# A minibinder against a Sporocytophaga DUF493 domain-containing protein

Target sequence: MEDKKFKGLQERLEKLSWPSIYMFKFIVPTEKEKELVDIFEGRITEKKYSQKGNYVSVTSTFAVESGDSVLHYYKEASKIEGVVAL

Starting binder: MSEEEKEVERRVDAIVELVEGEEEEEEEPEVSFSDSFRKSRKLLLLARKYLRRALKKRYSKRARRVLRAFLREVEEELQ

The predicted pose of the binder on its target:
Amino acid sequence: MEDKKFKGLQERLEKLSWPSIYMFKFIVPTEKEKELVDIFEGRITEKKYSQKGNYVSVTSTFAVESGDSVLHYYKEASKIEGVVAL
Amino acid sequence: MSEEEKEVERRVDAIVELVEGEEEEEEEPEVSFSDSFRKSRKLLLLARKYLRRALKKRYSKRARRVLRAFLREVEEELQ
């Protein structure tokens, strides 16, 4: 791992057994929803829009093969302007 | 108030709204944010301001824990 911002996540992932069911949850501006959904190849389990419709909470829960795969999803999602990972 | 400041306030408000009413989880929430936000000291200072203001209000336990985790990450990036 090259960037220290993912070091804590990496350490937590190393403590889990793989493969494992992992829940991803992100909040993005609504206009960025498609970019986020594409990262997860449409494997979305829940969406919730803010009252004004300007933000969306997207949940993707599925079996992930390794901690490195989880890190991949976080790294790709972090490129989306305005994203917040929960 | 600048457009950037208004956007940060709207983002904080939306986070509260979207997590309000979620059931309490056993694990402490983990919060992270986009690369561009993380590298902008101006945006981090604005986020700290609005997160501190938001935490003075009454919210569900879940929403307060998410807001505190967000503030913690913002303050760590500002160090």

All structures and effects on binding were computationally predicted, not measured.

## Arg10Glu/Arg11Leu

Introducing Arg10Glu/Arg11Leu greatly raised predicted affinity, and this variant became the parent. In the binder's first helix, Arg10 had only grazed the target, whereas Glu10 formed a salt bridge with target Lys52. Leu11 retained contact with target Tyr55 and added Val84. Charge pairing and hydrophobic packing may both have contributed.

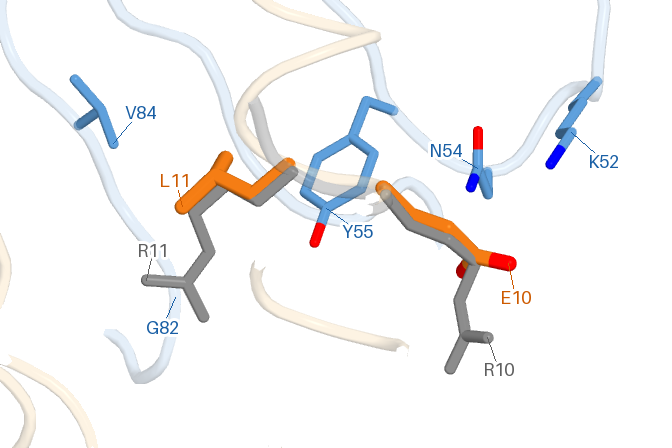
Arg10Glu/Arg11Leu near target Lys52, Tyr55 and Val84, with old side chains gray, new ones orange and target residues blue. The close-ups each come from a single predicted structure, whose polar contacts are dashed; the discussion ignores those that don't recur across predictions.

## Glu30Lys/Ser34Thr

Carrying Glu30Lys/Ser34Thr, the binder was predicted to be weaker than the parent. Charge reversal at loop position 30 replaced a salt bridge to target Arg12 with a hydrogen bond to the target Met23 backbone. Thr34 no longer paired backbone to backbone with target Val83, and binder Asp35 lost target Ser78, suggesting a loosened loop.

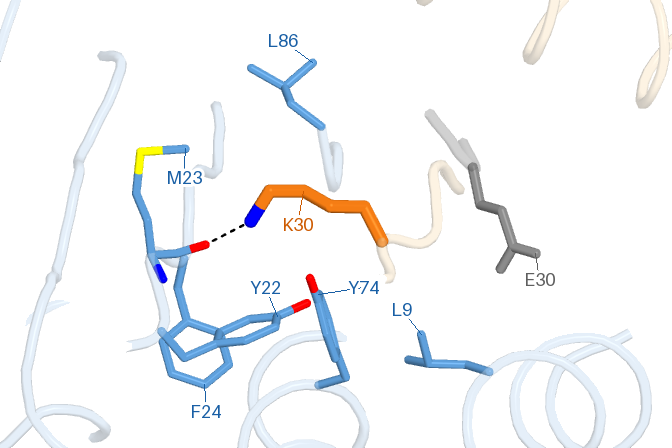
Glu30Lys near target Met23 and Tyr74, with the old binder superposed on the new pose.

## Ala14Trp/Glu22Gln/Glu27Gly/Phe33Gln

The Ala14Trp/Glu22Gln/Glu27Gly/Phe33Gln variant performed far worse than the parent in prediction. No reliable binding arrangement emerged. Tryptophan may not have fitted where Ala14 lay against target Tyr55, but the edits also removed the acids that had paired with target Lys25 and Arg12.

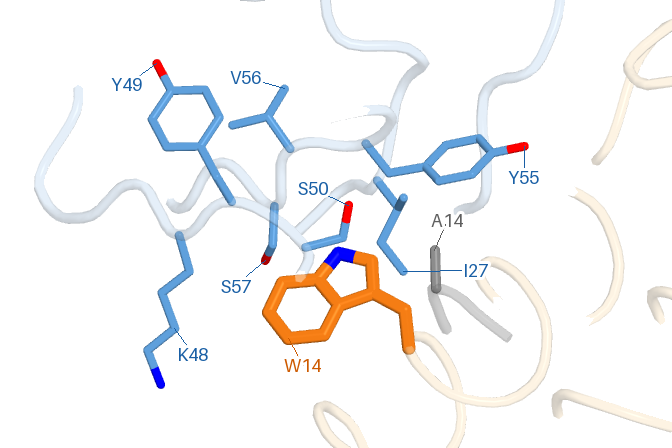
Ala14Trp near target Ile27, Ser50 and Tyr55.

## Glu10Asp/Leu11Met/Glu30Phe/Ser36Lys

With Glu10Asp/Leu11Met/Glu30Phe/Ser36Lys, modelled binding was weaker. Asp10 preserved the bridge to target Lys52, but Met11 lost target Val84. Phe30 exchanged the target Arg12 bridge for packing against Phe6, Leu9 and Tyr74, and Lys36 paired with target Glu81. These gains apparently did not offset the losses.

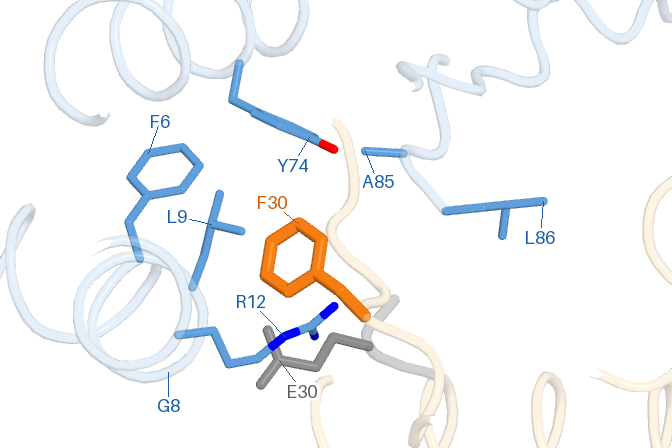
Glu30Phe near target Phe6, Leu9 and Tyr74.

## Glu27Ser/Phe33Asn

Glu27Ser/Phe33Asn appeared to hurt predicted binding severely. Ser27 gave up the salt bridge to target Arg12. Asn33 hydrogen-bonded to the target Ala85 backbone, but the binder shifted, and its residues 32, 34 and 35 lost their backbone bonds to target Ala85, Val83 and Ser78. Those bonds probably held the loop in register.

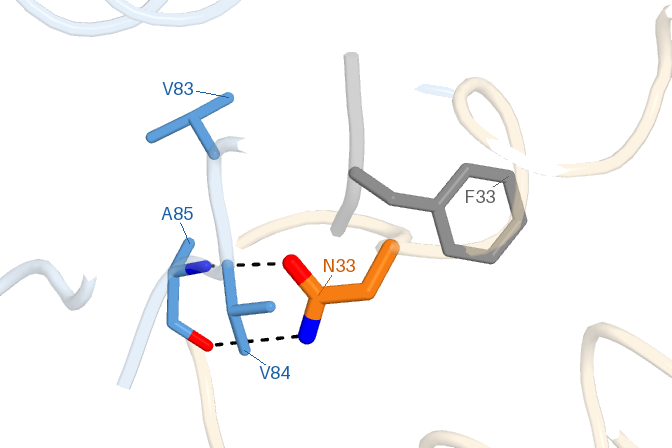
Phe33Asn near target Val83, Val84 and Ala85.

## Leu11Val/Ala14Leu/Glu27Lys/Ser36Ile

In the Leu11Val/Ala14Leu/Glu27Lys/Ser36Ile variant, computed recognition of the target was much poorer. The shorter Val11 lost target Val84, Lys27 lost the target Arg12 bridge, and Ile36 rested against target Glu81. Leu14 reached target Ile27 and Ser50, but the binder moved and its Ile15 left target Ile27 and Val84, suggesting that the added bulk displaced the helix.

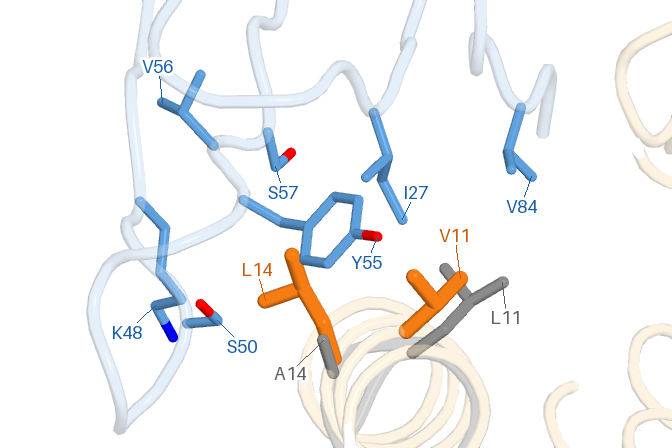
Leu11Val/Ala14Leu near target Ile27, Tyr55 and Val84, with the old binder superposed on the new pose.

## Val31Tyr/Glu73Asp

Introducing Val31Tyr/Glu73Asp sharply lowered predicted affinity. Val31 had lightly touched target residues 84–86, whereas Tyr31 lay against target Lys5, and the binder's backbone bonds to target Val83 and Ser78 disappeared. Position 73 made no stable contact before or after, making loop distortion by the tyrosine the likelier cause.

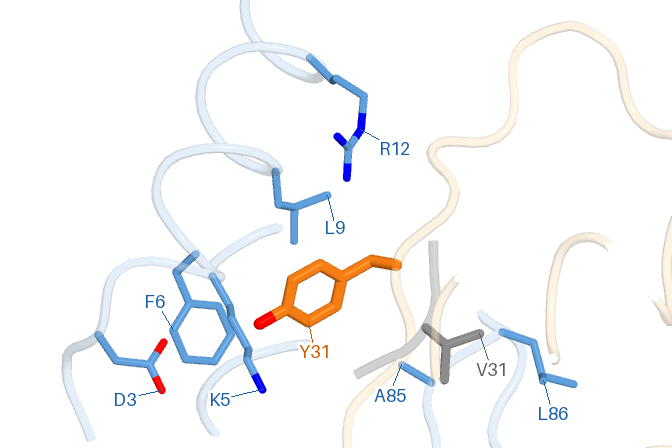
Val31Tyr near target Lys5, Ala85 and Leu86.

## Glu30Leu/Ser32Ile/Phe33Ile/Phe37Met

Carrying Glu30Leu/Ser32Ile/Phe33Ile/Phe37Met, the binder was predicted to be stronger, and it became the parent. Leu30 traded the salt bridge for packing against target Leu9 and Arg12. Ile32 kept the backbone bond to target Ala85 while adding contacts with Phe6 and Tyr74. Ile33 remained peripheral and Met37 made no stable contact. Covering hydrophobic target residues while preserving backbone pairing plausibly explained the gain.

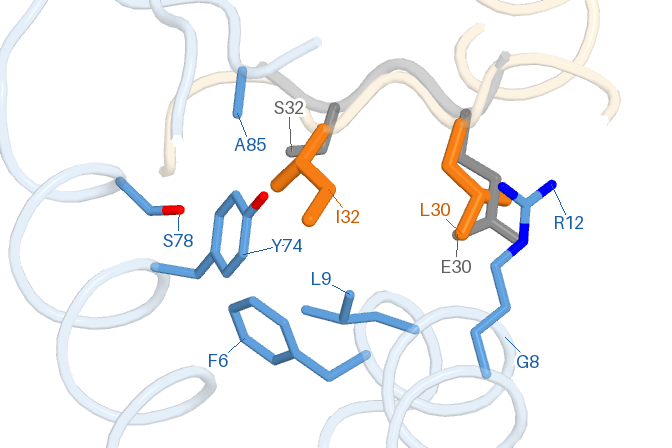
Glu30Leu/Ser32Ile near target Phe6, Leu9, Arg12 and Tyr74.

## Leu18Phe/Glu28Arg/Ile32Leu/Glu73Lys

The Leu18Phe/Glu28Arg/Ile32Leu/Glu73Lys variant performed on par with the parent in prediction and was not retained. Phe18 covered much the same target surface as leucine, around Ile27 and Tyr55, and Leu32 preserved the isoleucine's contacts. Arg28 still bonded to target Arg12 through its backbone, while Lys73 gained a hydrogen bond to the target Lys5 backbone without evident benefit.

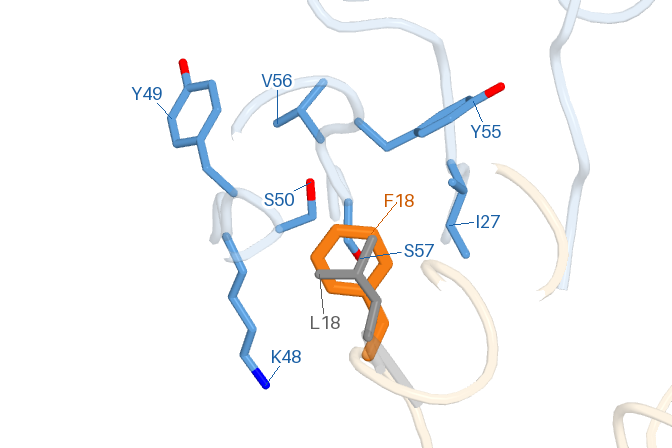
Leu18Phe near target Ile27, Lys48 and Tyr55.

## Ala14Leu/Glu28Gln/Leu30Ala/Asp35Glu

With Ala14Leu/Glu28Gln/Leu30Ala/Asp35Glu, modelled binding was far weaker. Leu14 again reached target Ile27 and Ser50, while binder Ile15 and Glu17 lost contacts, consistent with crowding. Ala30 gave up packing against target Leu9 and Arg12, Gln28 lost the backbone bond to Arg12, and Glu35 lacked the salt bridge to target Lys5.

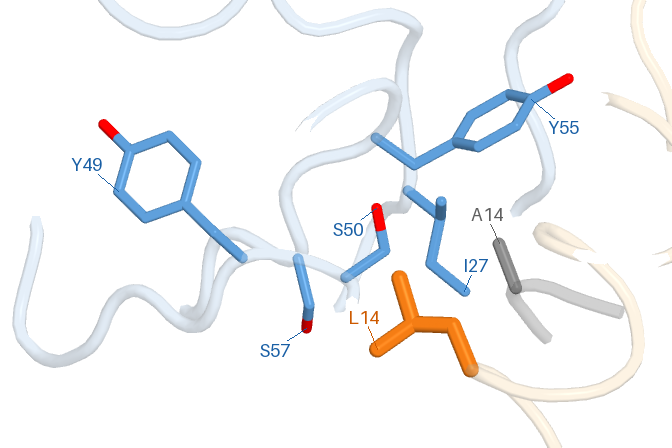
Ala14Leu near target Ile27, Ser50 and Tyr55.

## Glu28Gln/Glu73Gln

Glu28Gln/Glu73Gln appeared neutral for predicted binding, and the parent was kept. Here Gln28 retained the backbone bond to target Arg12, so this edit alone was unlikely to explain the preceding loss. Position 73 gave up only a marginal contact with target Lys5.

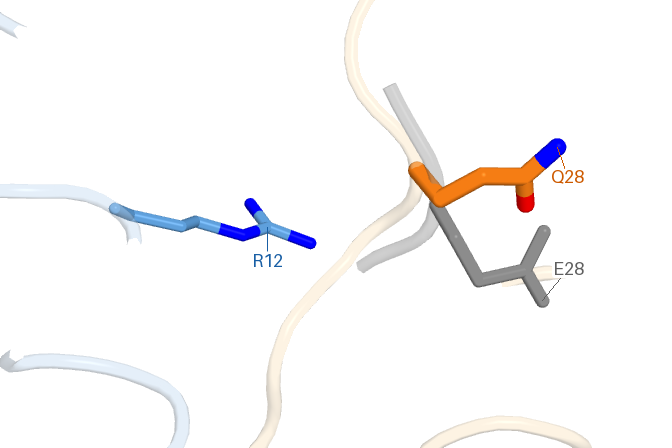
Glu28Gln near target Arg12.

## Glu24Asp/Ser60Lys

In the Glu24Asp/Ser60Lys variant, computed recognition was intact. Neither loop position engaged the target steadily before or after the edits, and the parent was kept.

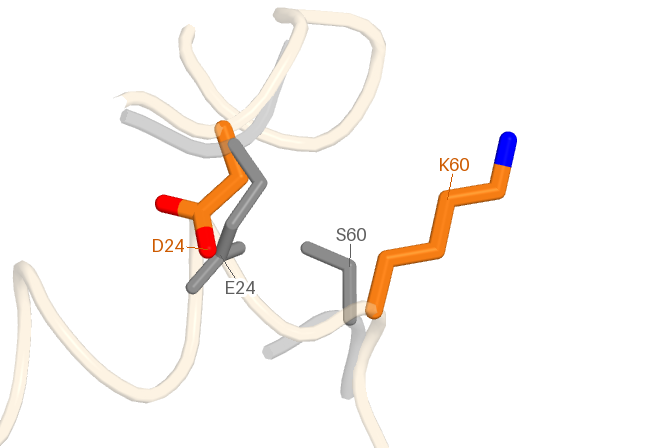
Glu24Asp/Ser60Lys, with no target residue close enough to be drawn.

## Ile15Val/Leu18Glu

Introducing Ile15Val/Leu18Glu raised predicted affinity, and this variant became the parent. Leu18 had lain against a target surface that included Ile27 and Lys48. Glu18 kept the Ile27 contact, formed salt bridges with target Lys25 and Lys48, and hydrogen-bonded to Ser57. Val15 contacted target Leu86 in place of Ile27 and Val84, while binder Leu11 gained Ile27. An acid probably suited the lysines better than leucine or phenylalanine, although its effect was not isolated.

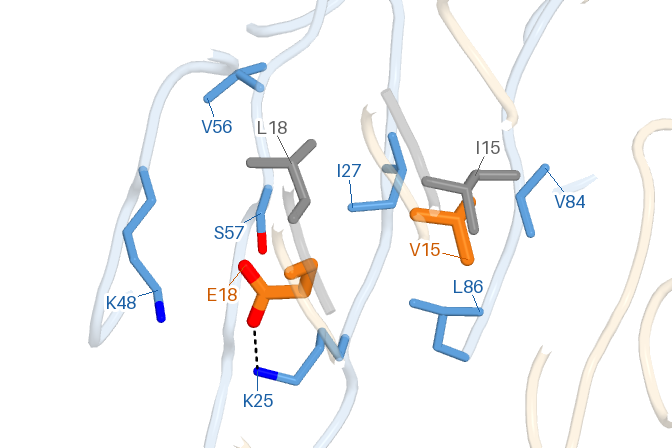
Ile15Val/Leu18Glu near target Lys25, Lys48, Ser57 and Leu86.

## Leu11Pro/Glu17Leu/Glu18Gln/Glu28Asp

Carrying Leu11Pro/Glu17Leu/Glu18Gln/Glu28Asp, the binder was predicted to be far weaker. It could not be placed reliably on the target. Proline may have disrupted the first helix, Leu17 could not reproduce a side-chain hydrogen bond to target Gln51, and Gln18 lacked the charge to pair with target Lys25 and Lys48.

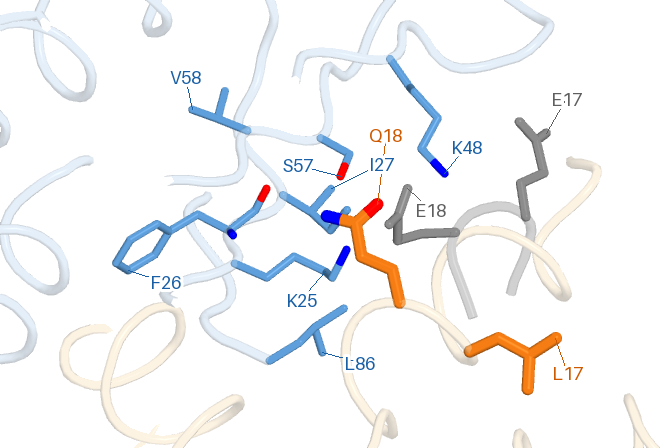
Glu17Leu/Glu18Gln near target Lys25, Lys48 and Ser57, with the variant superposed on the parent's pose.

## Leu30Lys/Glu76Lys

The Leu30Lys/Glu76Lys variant matched the parent in prediction and was not retained. Lys30 preserved packing against target Leu9 and Tyr74, presumably through its aliphatic stem, and hydrogen-bonded to Tyr74 and the Leu86 backbone. Position 76 remained uninvolved. Lysine at 30 was thus tolerated here, in contrast to the earlier pairing with Ser34Thr.

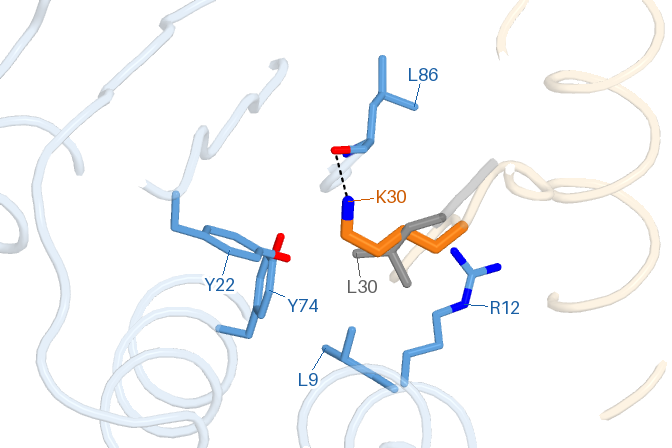
Leu30Lys near target Leu9, Tyr74 and Leu86.

## Glu10Gln/Ile33Leu

With Glu10Gln/Ile33Leu, modelled binding was about as strong as that of the parent, which was kept. Glu10 by now lay against target Lys52 and Tyr55 and hydrogen-bonded to Asn54, roles that uncharged glutamine also filled. Leu33, like isoleucine, only brushed target Ser78 and Val83.

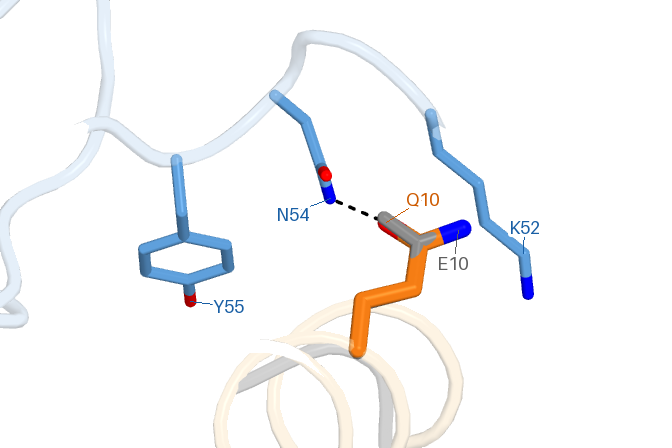
Glu10Gln near target Lys52, Asn54 and Tyr55.

## Ile32Trp/Arg38Tyr

Ile32Trp/Arg38Tyr appeared to hurt predicted binding severely. Trp32 kept the backbone bond to target Ala85 but exchanged Phe6 for Lys5 and Ser78. Tyr38 lost the arginine's salt bridge to target Asp3 and its contact with Lys5. Binder Glu17 and Glu18 also lost contacts, suggesting that the disturbance spread to the first helix.

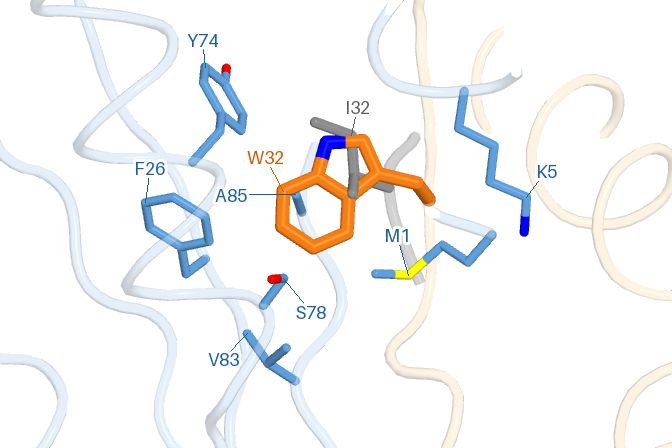
Ile32Trp near target Lys5, Tyr74, Ser78 and Ala85.

## Final design and target preferences

The best design combined Arg10Glu/Arg11Leu, Glu30Leu/Ser32Ile/Phe33Ile/Phe37Met and Ile15Val/Leu18Glu. It had a confidently modelled interface and was predicted to bind far better than the starting binder.

Final binder: MSEEEKEVEELVDAVVEEVEGEEEEEEEPLVIISDSMRKSRKLLLLARKYLRRALKKRYSKRARRVLRAFLREVEEELQ

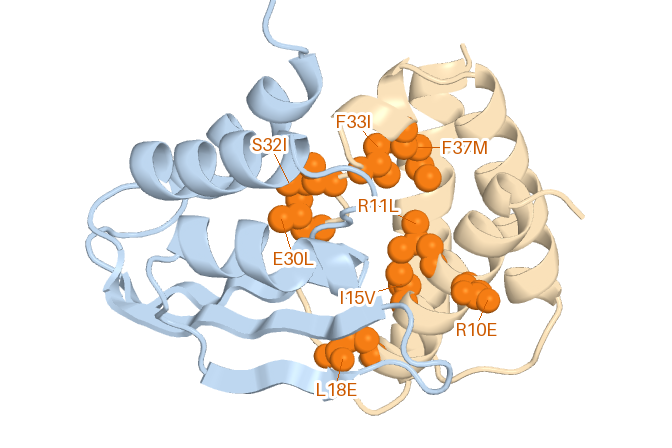
The final complex, with the target pale blue, the binder pale orange and side chains that differ from the start as orange spheres.

Because edits came in groups, individual preferences remained inferences. In the binder's first helix, the predictions favored leucine at 11 against target Ile27, Tyr55 and Val84, a small alanine at 14 against Tyr55, and valine at 15 against Leu86. Around these, they favored glutamate at 18 for target Lys25 and Lys48, and glutamate or glutamine at 10. Binder Glu17 and Glu22 retained polar contacts with target Gln51 and Lys25, respectively.

In the binder's loop and second helix, the predictions favored backbone bonds from residues 32, 34 and 35 to target Ala85, Val83 and Ser78. Leucine or lysine suited position 30 against target Leu9 and Tyr74, and isoleucine or leucine suited 32 against Phe6 and Tyr74. Binder Arg38 supplied a salt bridge to target Asp3.

The changes to avoid, all seen in much weaker predicted binders, were bulk at 14, proline at 11, large aromatics at 31 or 32, polar residues at 33, and replacement of Glu27 or Arg38.